# Fitting a nanobody to an aromatic surface

How does a binder cover greasy aromatic rings without stranding the polar groups beside them? That is the problem posed by this site on a bacterial DUF4288 domain-containing protein, where tryptophan and phenylalanine sit among hydrogen-bonding and charged neighbours.

The target: MTYSKNVAPYGWYVASYLLRFVELDQSGNDDPEKRFISWENTVLIKAQNLDEAYDKTVEIALAATEPYKGGEDGVNMQWVFEGLTDILPIYEELGDGAEIMWAEYGPRKLRNIRKRIREKSEMYQ

The starting binder, a 117-residue nanobody: QLQLVESGGGLVQAGGSLRLSCTASGSPDAMGWFRQGPGKEREFVASIRWSTGNTYYVDSVKGRFTISRDNAKNTLYLQMNSLKSEDTAVYYCAAFVQPGLAPDAHWGKGTRVTVSS

Co-folded model of the target and the binder:
Amino acid sequence: MTYSKNVAPYGWYVASYLLRFVELDQSGNDDPEKRFISWENTVLIKAQNLDEAYDKTVEIALAATEPYKGGEDGVNMQWVFEGLTDILPIYEELGDGAEIMWAEYGPRKLRNIRKRIREKSEMYQ
Amino acid sequence: QLQLVESGGGLVQAGGSLRLSCTASGSPDAMGWFRQGPGKEREFVASIRWSTGNTYYVDSVKGRFTISRDNAKNTLYLQMNSLKSEDTAVYYCAAFVQPGLAPDAHWGKGTRVTVSS
């Protein structure tokens, strides 16, 4: 085995974190049954170990949470940091074709697997 | 600065249908509809992730409302069928643009929908 679990041999980690969109003047912003828009960001982190990578990710995410006034009416808004959803060491040197993340899905009918597939022309926004 | 222009609001009888439109001046990463009824706080109605077309709805409108988009026109639609008096509200278009660490959120001025019984 040429790798150690949870250790990035080239010092790179991929980390994902969730932000929740809150209108600050509304009631029930801490109610777990209320629906909120959420946003998951994924970032590259250079770190000596997973603990450092985790802490750096929290710092990056918190930098995104400054309250602000939005829209013509000046509505008080905030993206609230909820936490990390994942952090993984990247075991390959960064470069063309390097694997940085993966996901496994449970068994599904072939037609449903194929519903996720987009044609090249559909990749343009 | 991203600008959002809503249209399509109006007066409609219960059981009727109405289609709202919202045109964005740029290319948002997500768009959605919120509404604020008389004496109520603004609430989420529906959203769509612009890149994938994935849609999300509040339970009270599932099966009755359909959110959709036209990427070429940067336009968001809300088809509202089987309207009820509780759907009476000002409907706001929202757009989210990823400027790095957190999306920038933008709101339209709203379009009024009144459902009479």
């Amino acid at each position: 085995m040429t790798y150690s679990k949870n250790v990035a041999p080239y010092g790179w980690y991929v980390a994902s974190y969730l932000l929740r969109f809150v209108e600050l003047d509304q009631s029930g912003n801490d109610d777990p049954e209320k629906r909120f828009i959420s946003w998951e960001n994924t970032v590259l982190i250079k770190a000596q170990n997973l603990d450092e990578a985790y802490d750096k990710t929290v710092e990056i995410a918190l930098a995104a949470t400054e309250p602000y006034k939005g829209g013509e009416d000046g509505v008080n808004m905030q993206w609230v940091f909820e936490g990390l959803t994942d952090i993984l060491p990247i075991y390959e040197e960064l470069g063309d074709g390097a694997e940085i993340m993966w996901a496994e899905y449970g068994p599904r009918k072939l037609r449903n697997i194929r519903k996720r597939i987009r044609e090249k022309s559909e990749m343009y926004q | 600065q991203l600008q959002l222009v809503e249209s399509g609001g109006g007066l409609v009888q219960a059981g009727g249908s109405l289609r709202l439109s919202c045109t964005a001046s740029g290319s948002p990463d997500a768009m959605g509809w919120f509404r604020q009824g008389p004496g109520k706080e603004r609430e989420f109605v529906a959203s769509i992730r612009w890149s994938t077309g994935n849609t999300y709805y509040v339970d009270s409108v599932k099966g009755r409302f359909t959110i959709s988009r036209d990427n070429a026109k940067n336009t968001l639609y809300l088809q509202m069928n089987s309207l009820k008096s509780e759907d009476t509200a000002v409907y706001y278009c929202a757009a989210f643009v990823q400027p790095g660490l957190a999306p920038d959120a933008h709101w339209g001025k709203g379009t009024r929908v009144t459902v009479s019984s």

All structures and binding effects here are computed, not measured in a lab. Numbering runs sequentially along each chain, not by an antibody scheme. Each mutant makes one swap in the binder, starting from the best design so far.

## Around the target's Phe21 and Trp39

Binder Ala105 rests against target Phe21. Would p.Ala105Pro be a gain or a loss for binding?

Prediction: a loss. The mutant has no reliable modelled pose. Proline may restrict the backbone in a way this position cannot accommodate.

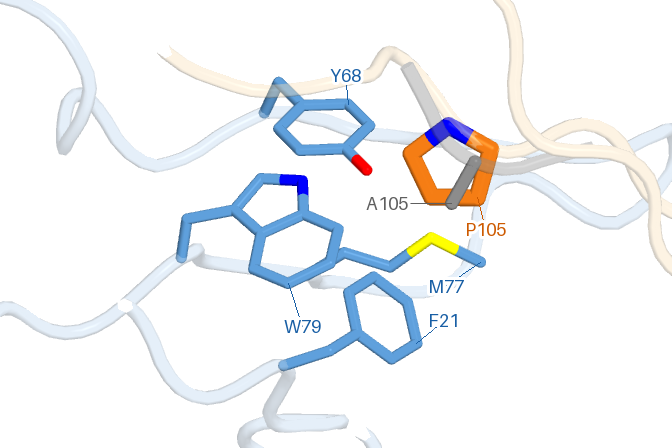
The p.Ala105Pro swap, with the old side chain gray, the new one orange, and target Phe21, Tyr68, Met77 and Trp79 blue. Dashes in these pictures mark polar contacts in a single prediction; the discussion ignores those that don't recur across predictions.

Binder Ala30 touches target Trp39. True or false: p.Ala30Leu strengthens binding?

Prediction: true, and the swap is kept. Leucine reaches target Ile37 as well as Trp39. The added hydrophobic coverage apparently outweighs the contacts that binder Leu101 loses with target Asn41, Ala63 and Ala64.

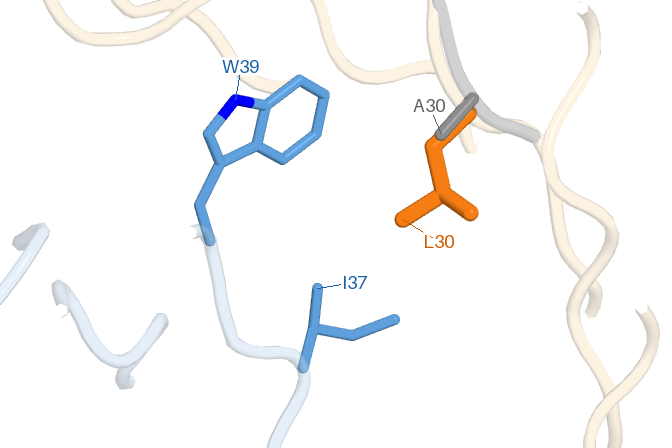
The p.Ala30Leu swap beside target Ile37 and Trp39.

## Along the rim

Binder Asn54 has no stable target contact. Is a colleague right to expect weaker binding from p.Asn54Thr?

Prediction: no, binding is comparable, and asparagine stays. Threonine finds no steady partner either, though contacts shift around binder residues 101 to 105.

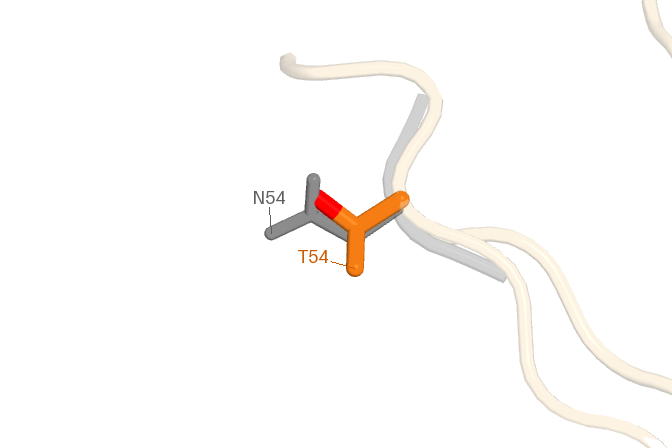
The p.Asn54Thr swap, with no target residue near enough to draw.

Binder Asp29 lies against target Trp39. Before p.Asp29Trp goes on an order sheet, does it hurt binding?

Prediction: yes, binding suffers. The new ring touches target Trp39 and Gln125, and binder Phe34 gains contact with target Ile37. These gains don't explain the loss; perhaps aspartate's small size or charge matters.

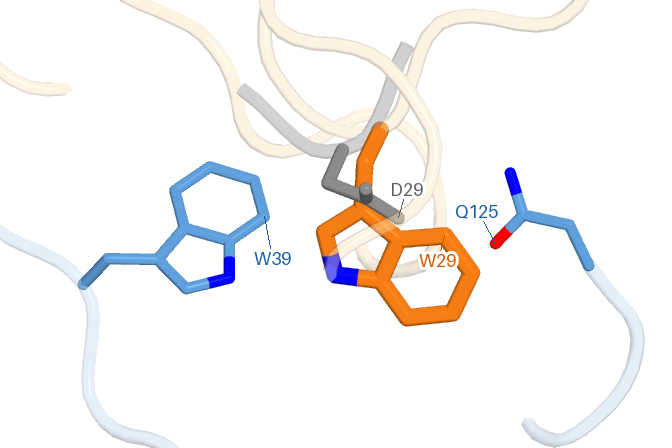
The p.Asp29Trp swap beside target Trp39 and Gln125.

## Near the target's Tyr68 and Trp79

Binder Asp104 only grazes target Tyr68 and Trp79. Does p.Asp104Leu tighten or loosen the modelled complex?

Prediction: neither, so aspartate stays. Leucine just brushes Tyr68, while binder Leu101 recovers its contacts with target Asn41, Ala63 and Ala64. The charge here seems dispensable.

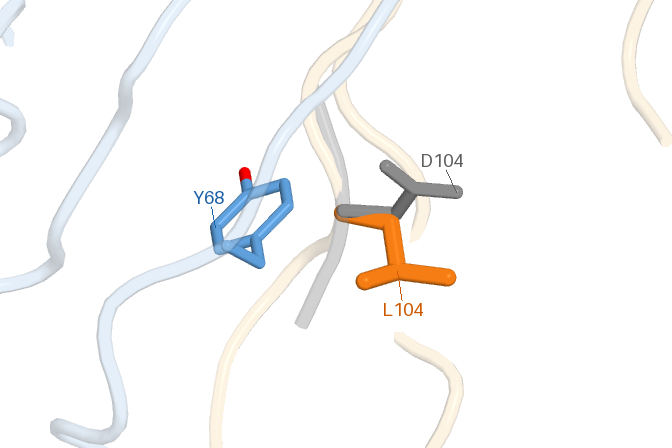
The p.Asp104Leu swap beside target Tyr68.

In the best design so far, binder Ala105 touches target Phe21 and makes a backbone hydrogen bond to target Tyr68. Quick question: does p.Ala105Tyr improve binding?

Prediction: no, it binds far worse. No dependable pose emerges, possibly because tyrosine is too large for the space.

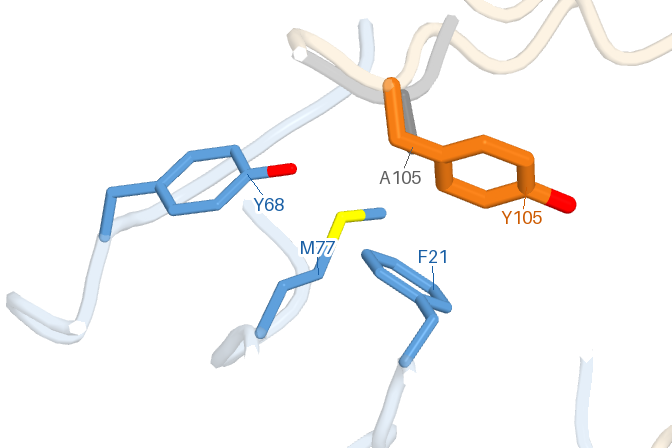
The p.Ala105Tyr swap beside target Phe21, Tyr68 and Met77.

Back at binder Asp104, which skims target Tyr68 and Trp79, would p.Asp104Phe be a gain or a loss?

Prediction: a large loss. The binder's placement becomes uncertain. Since leucine is tolerated, the bulky, rigid ring is a likelier culprit than the missing charge.

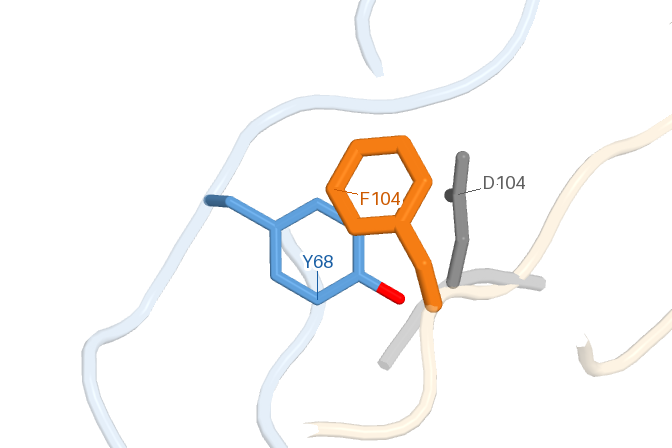
The p.Asp104Phe swap beside target Tyr68.

Binder Ala105 still meets target Phe21 and bonds to target Tyr68. True or false: p.Ala105Val strengthens binding?

Prediction: true, and the swap joins p.Ala30Leu. Valine gives up the Tyr68 bond but nestles against target Phe21, Met77 and Trp79. Elsewhere, binder Phe34 picks up target Ile37, and binder Leu101 gains target Asn41 and Ile60. A compact, branched side chain probably fills this hollow without tyrosine's bulk or proline's backbone constraint.

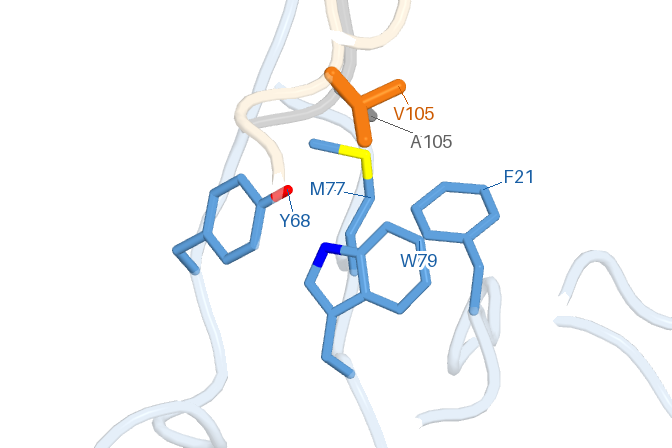
The p.Ala105Val swap beside target Phe21, Tyr68, Met77 and Trp79.

## Loop positions at the periphery

Binder Thr55 makes no lasting target contact. Is it true that p.Thr55Ala binds more poorly than the best design so far?

Prediction: no, binding is comparable, and threonine stays. Alanine also lacks a steady partner, suggesting that this side chain contributes little.

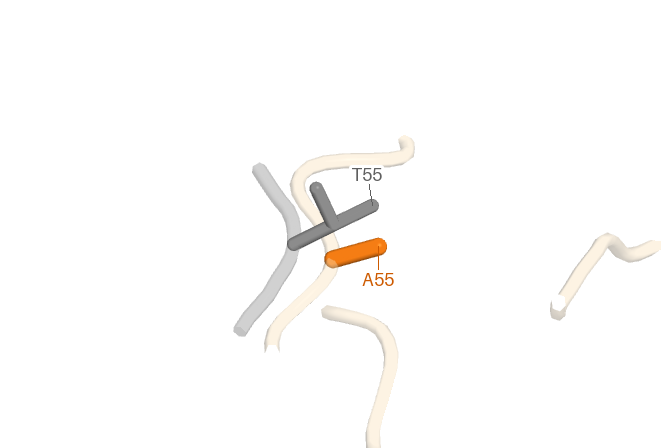
The p.Thr55Ala swap, with no target residue near enough to draw.

Binder Thr52 lightly brushes target Arg118. Before anyone orders p.Thr52Asp, does it hurt binding?

Prediction: no, it is essentially neutral and is not kept. Aspartate could in principle pair with arginine, but it forms no stable target contact here.

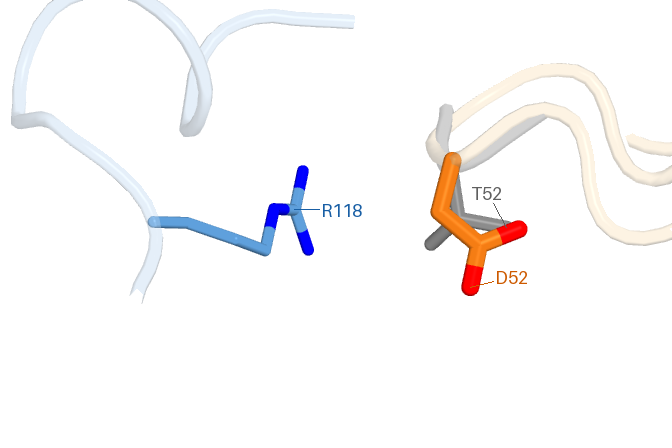
The p.Thr52Asp swap beside target Arg118.

Binder Pro99 has no steady hold on the target. Does p.Pro99Thr tighten or loosen the modelled complex?

Prediction: it tightens the complex and is carried forward. Threonine has no steady contact either, but binder Thr52 now meets target Arg118, and binder Leu101 meets target Ala64. The effect looks indirect: removing proline's ring may let the loop settle better.

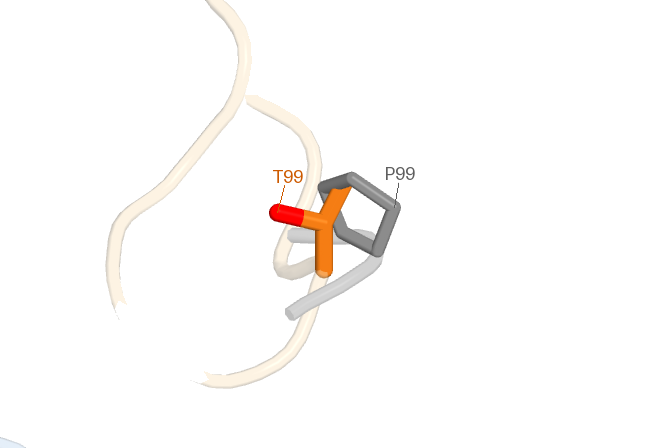
The p.Pro99Thr swap, with no target residue near enough to draw.

## Against the target's tryptophans

Binder Pro103 sits against target Trp39 and Trp79, with a backbone hydrogen bond to the latter. Does p.Pro103Phe make binding better?

Prediction: no, it binds far worse. The mutant cannot be placed with confidence. Phenylalanine may crowd the tryptophans or lose a loop shape that proline supports.

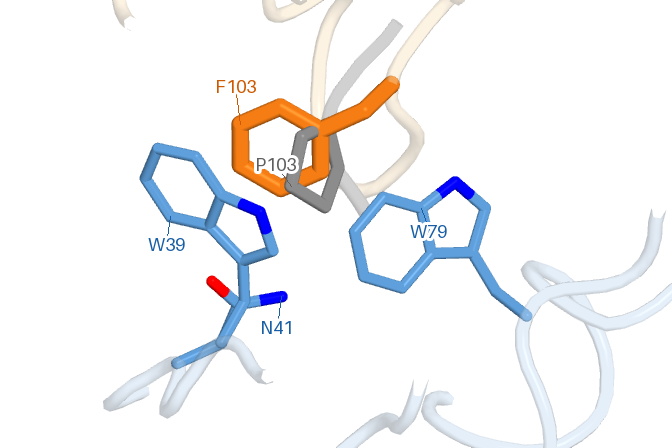
The p.Pro103Phe swap beside target Trp39, Asn41 and Trp79.

Binder Asp29 still leans on target Trp39. Would p.Asp29Ile be a gain or a loss?

Prediction: a large loss. Isoleucine keeps that contact, but binder Phe96 loses its packing on Trp39 and binder Gln98 its hydrogen bond to it. Binder Thr52 also leaves target Arg118, while binder Val105 gains a backbone bond to target Tyr68. As with tryptophan, a greasier replacement seems ill suited here.

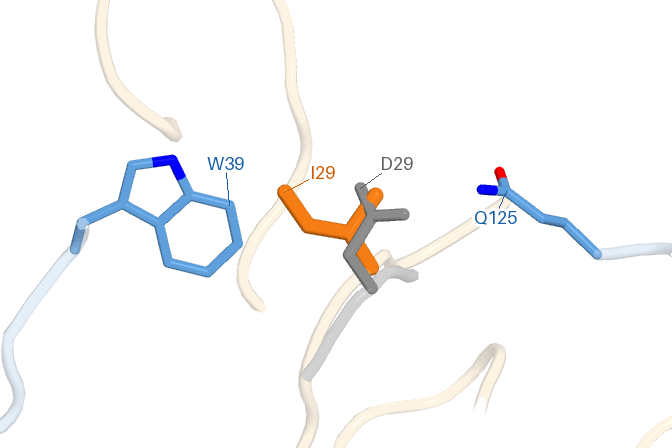
The p.Asp29Ile swap beside target Trp39 and Gln125.

Binder Gln98 lies against target Trp39 and hydrogen-bonds to both it and target Asn41. True or false: p.Gln98Leu strengthens binding?

Prediction: false; binding gets much weaker. Leucine still touches Trp39 but makes neither bond. Binder Leu30 and Phe96 lose that ring, and binder Leu101 loses its backbone bond to target Tyr17. Glutamine's amide probably helps position its neighbours.

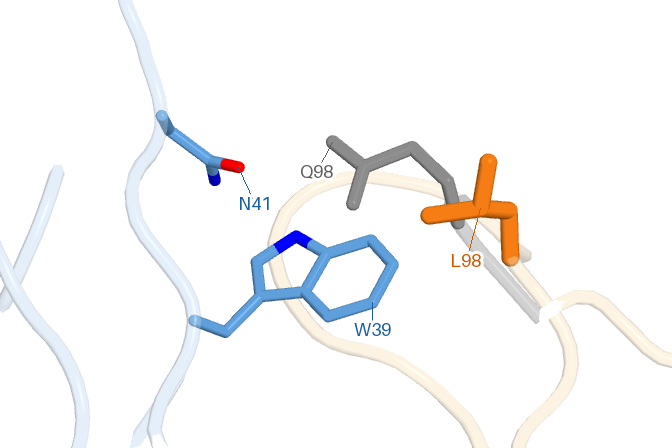
The p.Gln98Leu swap beside target Trp39 and Asn41.

Consider binder Gln98 again, bonded to target Trp39 and Asn41. Is a colleague right that p.Gln98Gly binds more poorly?

Prediction: yes. Glycine scarcely reaches Trp39, and both bonds vanish. Binder Leu101 loses target Tyr17 and Ala64, and binder Thr52 loses target Arg118. The drop is milder than with leucine, perhaps because a gap costs less than a greasy group facing polar partners.

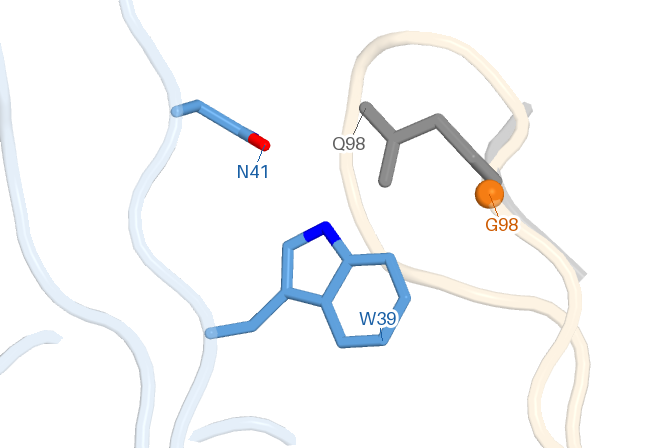
The p.Gln98Gly swap beside target Trp39 and Asn41.

Binder Pro103 contacts target Trp39 and Trp79. Before p.Pro103Leu is ordered, does it hurt binding?

Prediction: yes, severely. Leucine preserves proline's contacts, including the backbone bond, and binder Arg49 reaches Trp39. However, binder Phe96 and Gln98 lose their hold on that tryptophan, suggesting that proline's compact ring supports the surrounding fit.

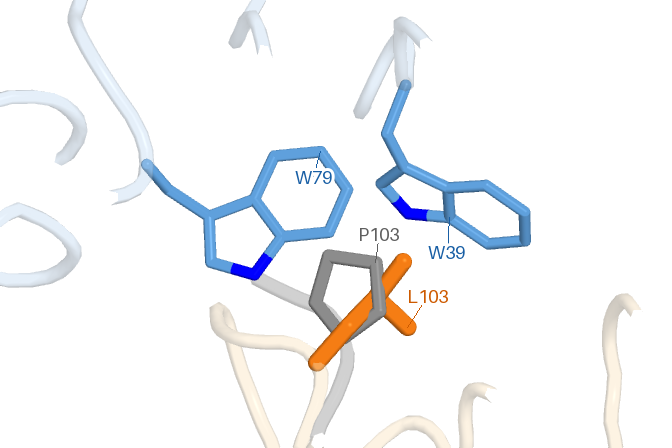
The p.Pro103Leu swap beside target Trp39 and Trp79.

## The whole interface

The best design overall is p.Ala30Leu/p.Pro99Thr/p.Ala105Val. It is predicted to bind far better than the start, with moderate confidence in its modelled interface.

Its sequence: QLQLVESGGGLVQAGGSLRLSCTASGSPDLMGWFRQGPGKEREFVASIRWSTGNTYYVDSVKGRFTISRDNAKNTLYLQMNSLKSEDTAVYYCAAFVQTGLAPDVHWGKGTRVTVSS

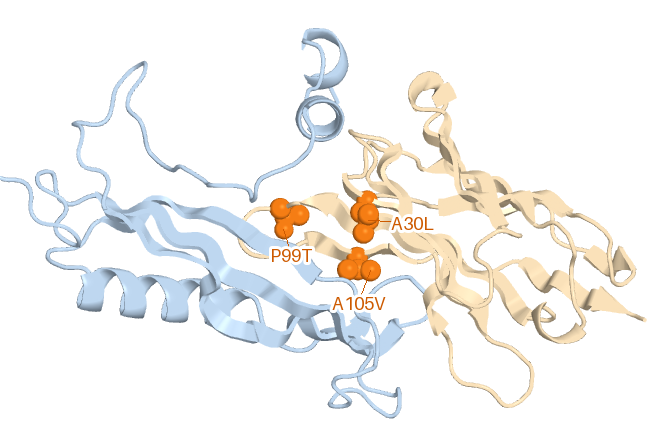
The final complex, with the target pale blue, the binder pale orange, and side chains that differ from the start as orange spheres.

The predictions favor closely fitted hydrophobic cover for target Phe21, Ile37, Trp39, Met77 and Trp79. On the binder, that means medium-sized Leu30, compact Val105 and the small ring of Pro103, alongside aromatic Phe96 and Trp107, which are untested. They also favor the hydrogen-bonding amide of binder Gln98, small polar Asp29, and threonine over proline at 99.

Other modelled contacts are untested too. Binder Leu101 makes backbone bonds to target Tyr17 and Asn41, and binder Arg42, Asp59 and Lys109 form salt bridges with target Glu23, Arg35 and Glu72, respectively.

The swaps tried at binder positions 52, 54 and 55 make little computed difference. The predictions argue against bulky hydrophobic residues at 29, losing the amide at 98, larger side chains at 103, phenylalanine at 104, and proline or tyrosine at 105.